Edits to a helical minibinder against succinate dehydrogenase

The target is succinate dehydrogenase from Rhodobacterales, possibly a single domain of it.

Target sequence: MRGAVLLSGALVLAACSPQTVADSVARRTARTVVLPVVEQYMPGPAAQGVTTCIIDNATAQELNALARDVGVRAGTTTVQNVMTVATRPETIRCLQTSGLPLLPAV

Starting binder sequence: QWWYYYYYYQFIKAIQEIKSYREQLSKNLKKRLEEIKREGGGEEQRRRDRKELRRHRDLLRDLAEAAAELAAAAAAAA

Computed backbone of the complex, before any changes:
């Protein structure tokens, strides 16, 4: 399977635009910020799904803001940003369609 | 002619954005390590802290790989 070298390097990441790669990175970075916040309300398997719904329905600006807080600072602003996205109608629809719990409104 | 210069700028911007995330995470990770050492805690808290730190180190690795992939793609396009 020598074609796997081409697939792993060129086709999966580089075959897409540079913006697609940057968006994927921003989502992964934001995920490390959002997941611990969601885990305070629900067990790990459900938290994974709820985090995905939140990430999928955040704007690019919201993802970048979350990603810039990556690391040790899950402060008040970060939690507010997570809750803003989590209470959005599109996110609630994602949660309900997936059979996932809603986050408490605060 | 101008089109591929524009295409190159898109790669450079993406690389710079990833670099910015790496710098933020590295800086915040150092601060988080100091907080963890200062606070201490029981066995459960230390386990949660180690899991959190491992997630951040894995993310640093992913960011470095993404930057390398974009740099290789930009070189191939030249």
């Amino acid at each position: 399977m020598r074609g796997a070298v081409l697939l792993s390097g060129a086709l999966v990441l580089a075959a897409c635009s540079p913006q697609t790669v940057a968006d994927s990175v921003a989502r992964r970075t934001a995920r490390t910020v959002v997941l611990p916040v969601v885990e305070q309300y629900m067990p790990g398997p459900a938290a994974q799904g709820v985090t995905t719904c939140i990430i999928d329905n955040a704007t690019a600006q919201e993802l970048n803001a979350l990603a810039r807080d990556v690391g040790v600072r899950a402060g008040t602003t970060t939690v507010q940003n997570v809750m803003t996205v989590a209470t959005r109608p599109e996110t609630i629809r994602c949660l309900q369609t997936s059979g996932l719990p809603l986050l408490p409104a605060v | 002619q101008w089109w591929y210069y524009y295409y190159y700028y898109q790669f450079i911007k993406a690389i710079q954005e990833i670099k910015s995330y790496r710098e933020q995470l590295s800086k915040n990770l150092k601060k988080r390590l100091e907080e963890i050492k200062r606070e201490g805690g029981g066995e459960e808290q230390r386990r949660r802290d180690r899991k959190e730190l491992r997630r951040h180190r894995d993310l640093l690795r992913d960011l470095a790989e993404a930057a390398a992939e974009l740099a290789a793609a930009a070189a191939a396009a030249a």

All structures and binding outcomes here are computed predictions rather than measurements.

The starting binder is the template for the first variant, Q24I, which replaces a glutamine in the binder's first helix that rests against the target's Val70. The variant scores above the start and becomes the template. Ile24 keeps the Val70 contact and also reaches the target's Arg68. A branched hydrocarbon probably suits the valine, and the nonpolar stem of the arginine, better than an amide does.

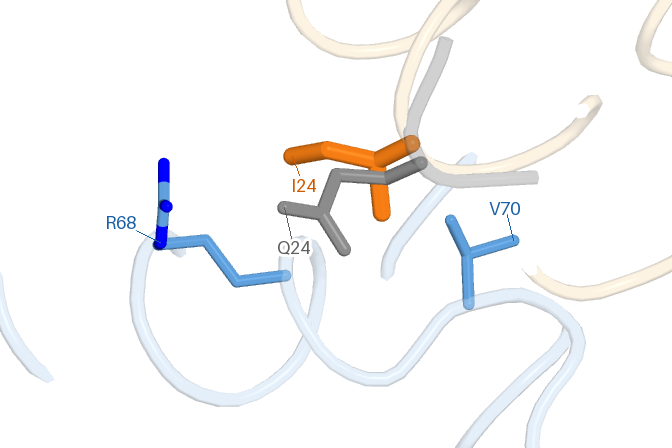
Q24I beside the target's Arg68 and Val70, with the old side chain in gray, the new one in orange and target residues in blue. The close-ups each come from a single predicted structure, whose polar contacts are dashed; only those that persist from model to model count as bonds in the text.

L59S+E69D alters the second helix, where Leu59 lies against the target's Arg28, Thr29 and Thr32, and Glu69 only grazes its Val12. This variant is predicted to bind far worse, and no reliable pose emerges. The loss of leucine is the likelier cause, since a small polar serine could hardly cover the same surface, but the two edits are not separated.

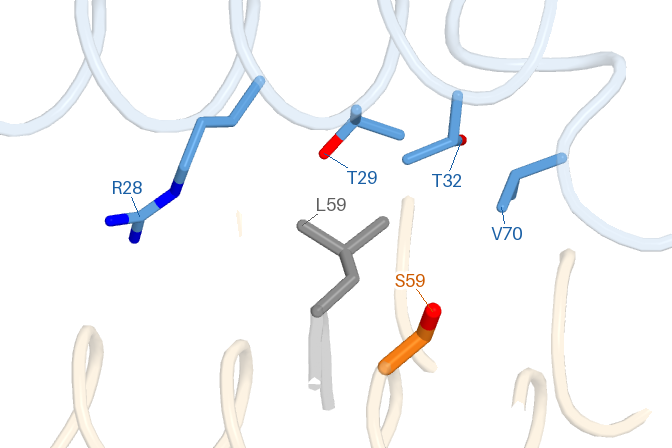
L59S with the target's Arg28, Thr29, Thr32 and Val70.

Q10E puts an acid in place of a binder glutamine that hydrogen-bonds to the target's Gln19 in the starting model. The variant scores level with the template, which stays. Glu10 just brushes the target's Pro18 and Gln19, so that hydrogen bond seems to contribute little.

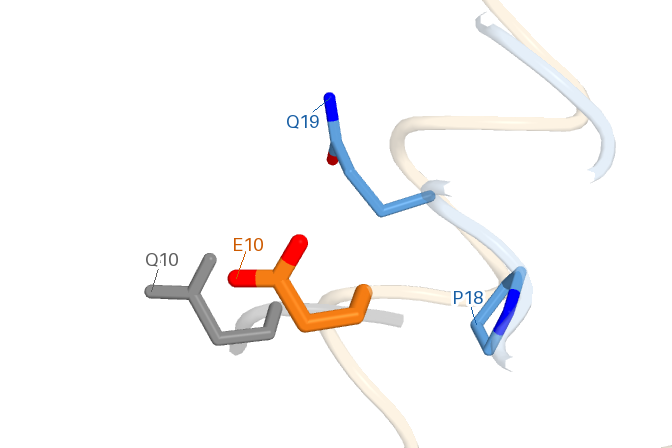
Q10E near the target's Pro18 and Gln19.

In I24V+R55G+A66P, the binder residues replaced are Ile24, against the target's Arg68 and Val70; Arg55, which lies on its Leu35 and forms a salt bridge with its Glu39; and Ala66, at the fringe of its Val21 and Val25. The result falls far below the template, with no dependable placement on the target. Valine shortens one contact, glycine deletes the salt bridge, and both glycine and proline tend to destabilize helices. Any of these could contribute.

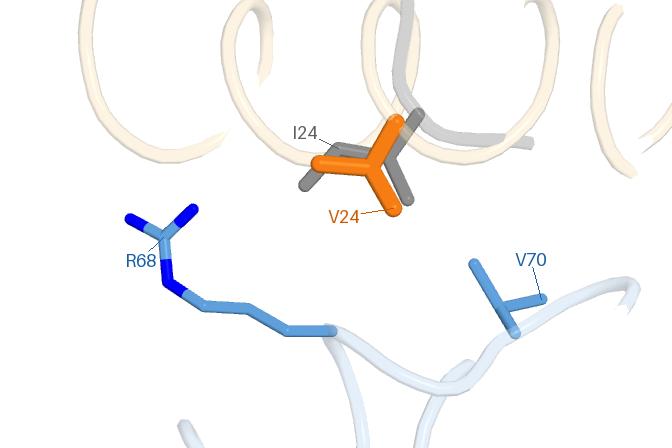
I24V with the target's Arg68 and Val70.

L25A trims a binder leucine that sits against the target's Val70. Predicted binding is far worse, and the complex cannot be modelled with confidence. As this is a lone edit, the loss belongs to position 25, where a methyl group is presumably too short to cover the valine.

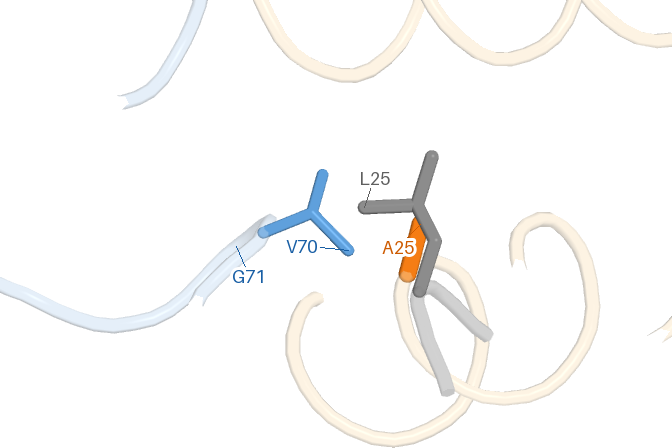
L25A beside the target's Val70 and Gly71.

L25M+R32W+L70M changes that same leucine, along with the binder's Arg32, which presses against the like-charged Arg73 of the target, and its Leu70, which covers the target's Pro18 and Val21. The variant scores about the same as the template and is not kept. Both methionines retain the leucines' contacts, and Trp32 spreads over the target's Gly71, Val72 and Arg73. Elsewhere, the binder's Gln10 meets Pro18, its Leu29 meets Gly71, and its Asp49 forms a salt bridge with Arg73, all for no net gain. Taken with L25A, this suggests that position 25 needs nonpolar length more than leucine's exact shape.

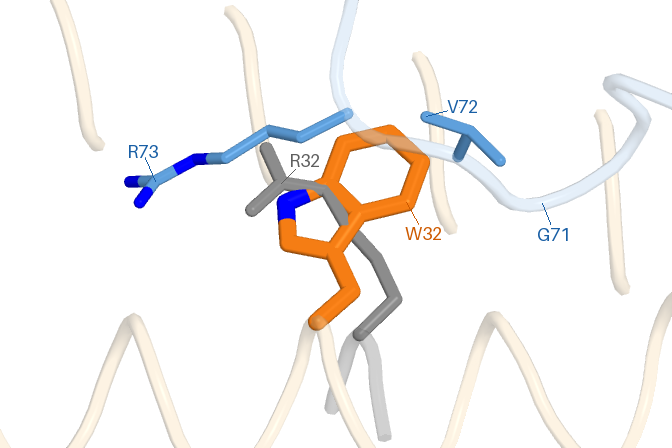
R32W with the target's Gly71, Val72 and Arg73.

With I18T, the binder exchanges an isoleucine lying on the target's Val25 for threonine. The variant scores far below the template and has no trustworthy pose. Threonine is branched like isoleucine, but it is smaller and carries a hydroxyl, so it probably leaves a gap and brings a polar group into a nonpolar contact.

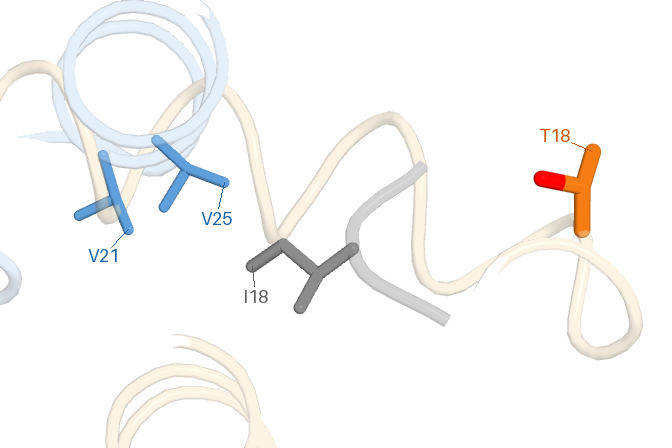
I18T laid onto the template's pose, with the target's Val21 and Val25.

A14G removes the methyl group with which the binder's Ala14 touches the target's Pro18. It is predicted to bind worse. Gly14 makes no consistent contact, and a hydrogen bond from the binder's His56 to the backbone of the target's Gly71 does not make up the difference. The cost probably comes from the lost packing, glycine's greater flexibility, or both.

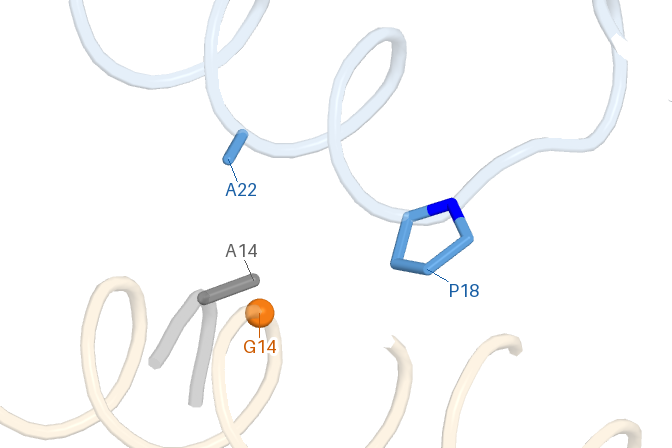
A14G near the target's Pro18 and Ala22.

E35I+H56E replaces the binder's Glu35, which only skims the target's Arg73, and its His56, which rests on the target's Gly71. The pair scores above the template and takes its place. Ile35 has no lasting contact with the target, Glu56 lightly touches the target's Thr32 and Gly71, and the binder's Glu52 now lies against the target's Pro36. An acid at 56 may suit this arginine-rich face, but it forms no salt bridge, and neither edit can be credited alone.

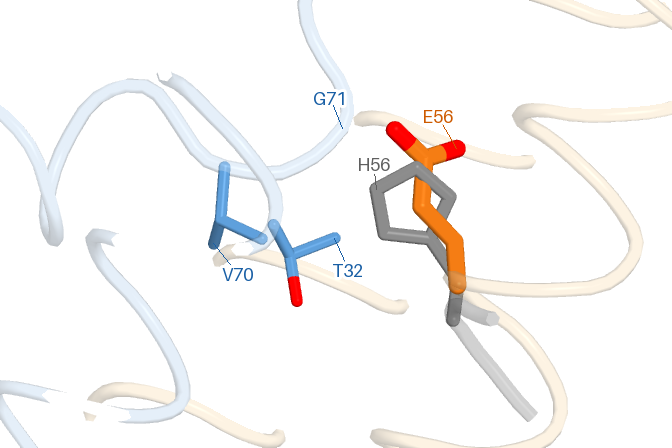
H56E with the target's Thr32, Val70 and Gly71.

Q10F+R48K changes the binder's Gln10, by now only glancing off the target's Pro18 and Gln19, and its Arg48, which has no regular partner on the target. Together the edits score below the template. Phe10 touches those two residues just as faintly, and Lys48 stays clear. The aromatic ring finds no extra packing, though the contacts do not explain the decline.

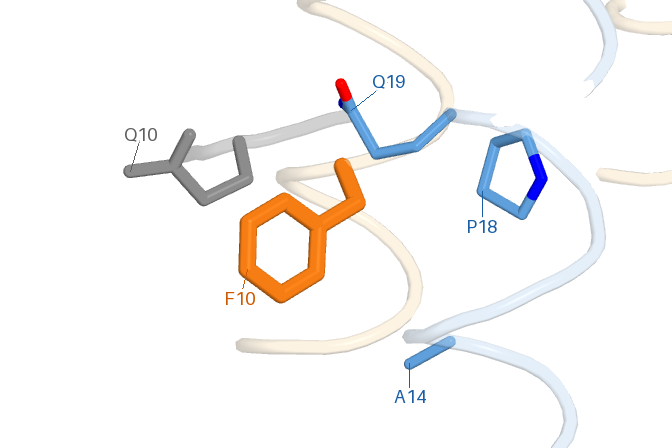
Q10F near the target's Ala14, Pro18 and Gln19.

K51Y substitutes tyrosine for a binder lysine just within reach of the target's Glu39. The variant is predicted to bind far worse. Yet Tyr51 hydrogen-bonds to Glu39, and the binder's Gln10, Ile24 and Arg55 gain packing on the target's Pro18, Val70 and Thr32, respectively, while its Glu52 leaves Pro36. The contacts hardly account for so large a drop. Perhaps a positive charge near Glu39 is worth more than a neutral hydrogen bond.

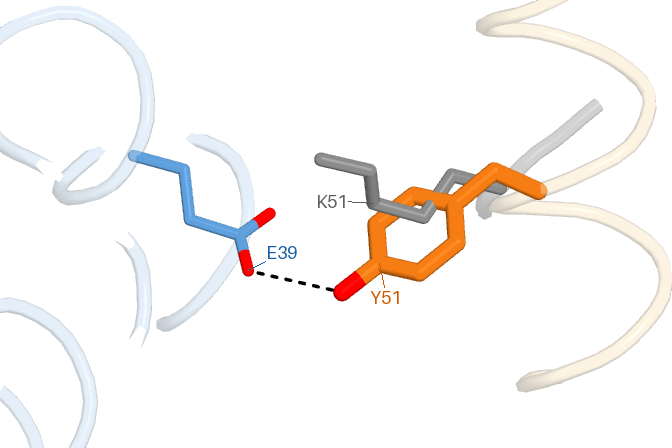
K51Y beside the target's Glu39.

Y7M replaces a binder tyrosine that leans on the target's Pro18. Predicted binding is essentially unchanged, and the template is retained. Met7 has no persistent contact with the target, so the ring appears dispensable, perhaps because the binder's Phe11, Ala14 and Leu70 already surround the proline.

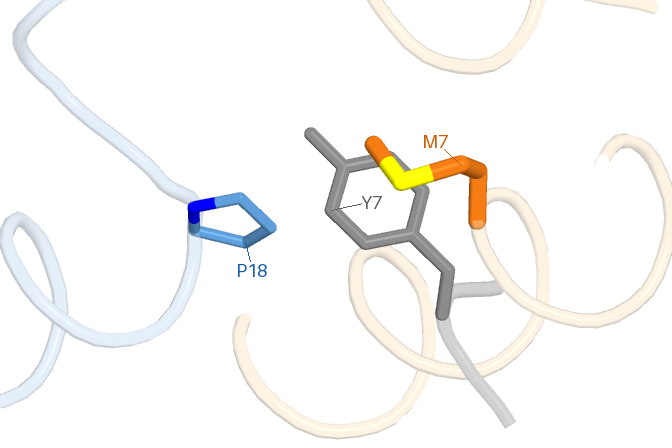
Y7M with the target's Pro18.

Q45R+R48S+A66L involves three peripheral binder residues: Gln45 grazes the target's Arg73, Arg48 makes no steady contact, and Ala66 grazes the target's Val25. The combination lands far below the template. Arg45 brings a positive charge close to Arg73, and Ser48 remains out of contact. Leu66 reaches the target's Val21, while the binder's Leu70 loses the target's Pro18 and its Gln10 gains it. Charge repulsion and crowding by the new leucine are both plausible causes.

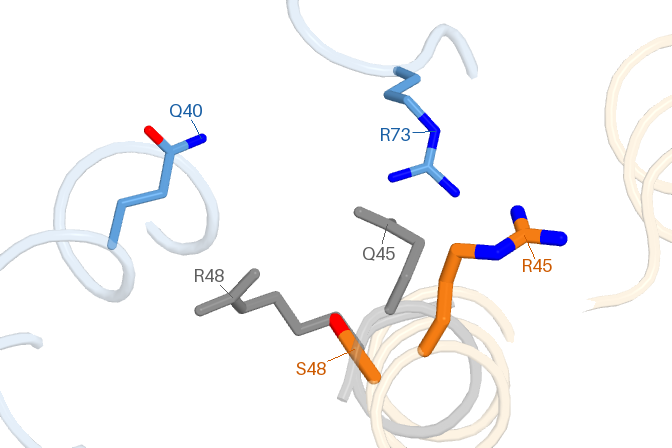
Q45R and R48S with the target's Gln40 and Arg73.

In R32K+K37R+A67L, the binder's Arg32 starts out against the target's Arg73, whereas its Lys37 and Ala67 have no stable contact across the interface. This variant is predicted to bind better and becomes the template. Lys32 lies on the target's Val72 instead, and Arg37 and Leu67 still make no stable contact. Moving a positive side chain off Arg73 may ease repulsion, although tryptophan at 32 gave no net gain in its own combination. The other two edits could act through the binder's fold, so the credit is shared.

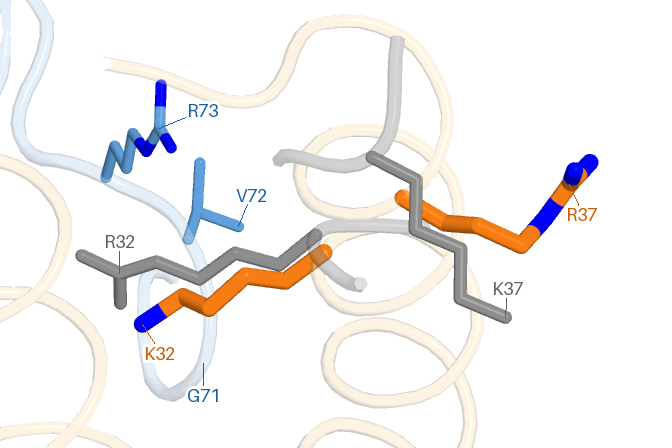
R32K and K37R with the target's Gly71, Val72 and Arg73.

Q45I+E52K+E56Q replaces the binder's Gln45, at the edge of the target's Arg73; its Glu52, on the target's Pro36; and its Glu56, close to the target's Thr32 and Gly71. It scores far below the template, and its position on the target is uncertain. Losing two acids and adding a lysine makes the second helix more positive, which may be unfavorable opposite the target's arginines. The isoleucine could also play a part.

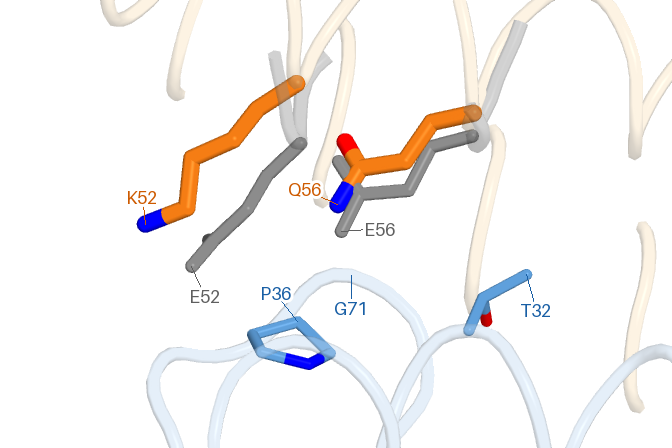
E56Q and E52K with the target's Thr32, Pro36 and Gly71.

E56R+L59F+L70M changes the same glutamate at 56, the binder's Leu59 on the target's Arg28, Thr29 and Thr32, and its Leu70 on the target's Pro18 and Val21. The prediction is far worse binding, without a credible pose. Met70 was tolerated in an earlier combination, so suspicion falls on the other two edits. Arginine reverses the charge at 56, and phenylalanine may be too bulky for the space that leucine fills.

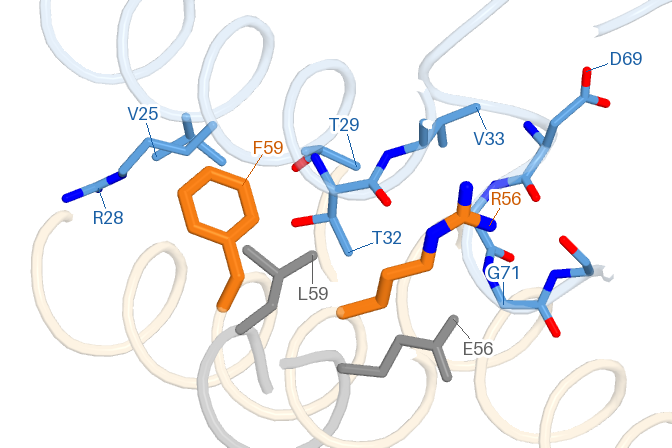
L59F and E56R laid onto the template's pose, with target residues including Arg28, Thr29, Thr32 and Gly71.

L25A+A66R+E69S takes away the binder's leucine on the target's Val70, together with Ala66 and Glu69, which lightly touch the target's Val25 and Leu13, respectively. This variant scores far below the template, and no convincing complex is found. L25A did the same by itself, so little can be learned about the other two edits.

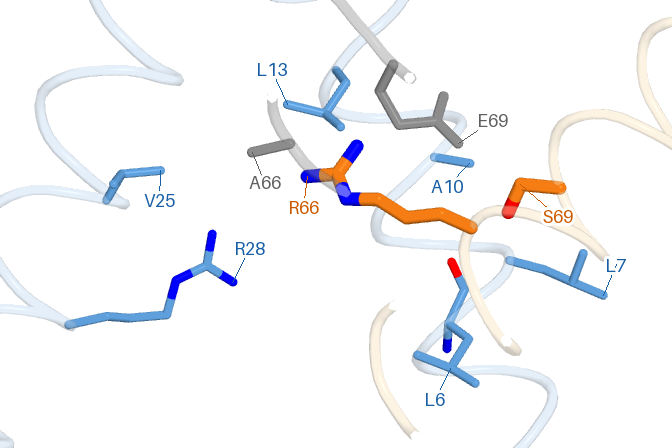
A66R and E69S laid onto the template's pose, with target residues including Leu13, Val25 and Arg28.

F11Y adds a hydroxyl to the binder ring that lies on the target's Pro18. The variant scores on a par with the template and is not carried forward. Tyr11 keeps the proline contact, and the binder's Glu56 settles against the target's Gly71. The ring seems to do the work, with the hydroxyl making little difference.

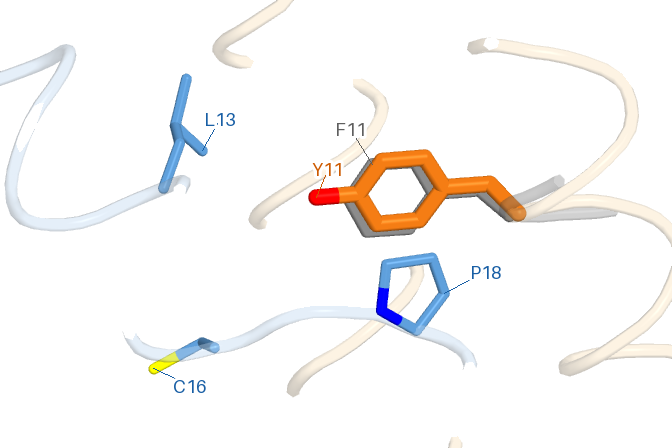
F11Y with the target's Leu13, Cys16 and Pro18.

The best design overall is Q24I+R32K+E35I+K37R+H56E+A67L. It is predicted to bind far better than the start, and its interface is modelled with confidence.

Final binder sequence: QWWYYYYYYQFIKAIQEIKSYREILSKNLKKKLEIIRREGGGEEQRRRDRKELRRERDLLRDLAEALAELAAAAAAAA

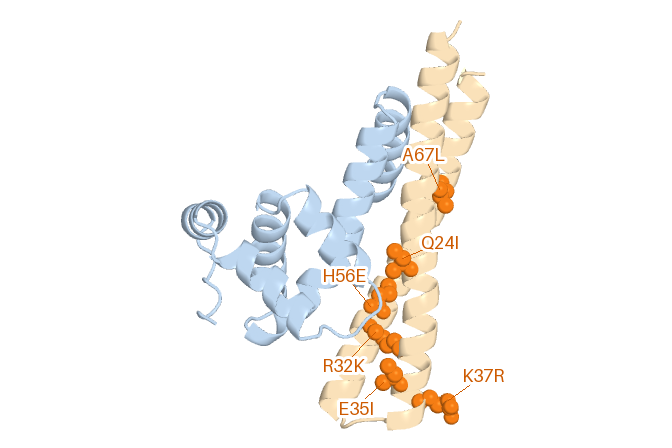
The final complex, with the target in pale blue, the binder in pale orange and the side chains that differ from the start as orange spheres.

The predictions favor a binder that covers this target's nonpolar patches with closely fitting side chains. On the binder's first helix, that means an aromatic ring at 11 and alanine rather than glycine at 14, both on the target's Pro18, and isoleucine at 18 on its Val25. Isoleucine is favored at 24, by the target's Arg68, and leucine or methionine at 25, on its Val70. On the second helix, the predictions support keeping leucine at 59 against the target's Arg28, Thr29 and Thr32, and leucine or methionine at 70 against its Pro18 and Val21.

Polar contacts complete the modelled interface. The binder's Tyr21 lies across the target's Val25, Ala26, Thr29 and Ala67 and hydrogen-bonds to its Asn64, while the binder's Asn28 hydrogen-bonds to the backbone of the target's Val70. The binder's Asp49 and Arg55 form salt bridges with the target's Arg73 and Glu39, respectively. Of these four binder residues, only Arg55 was edited, and never alone. Lysine is preferred to tyrosine at 51, and combined edits point more tentatively to lysine at 32 and acids at 52 and 56.

Above all, the predictions disfavor shrinking the hydrophobic side chains at binder positions 18 and 25, and probably 59. They also caution against added positive charge at 45, 52 or 56, and against proline or bulky residues at 66, though these changes appeared only alongside others. The edits tried at 7 and 10 offer no predicted gain, and extra contacts alone are a poor guide to a better design.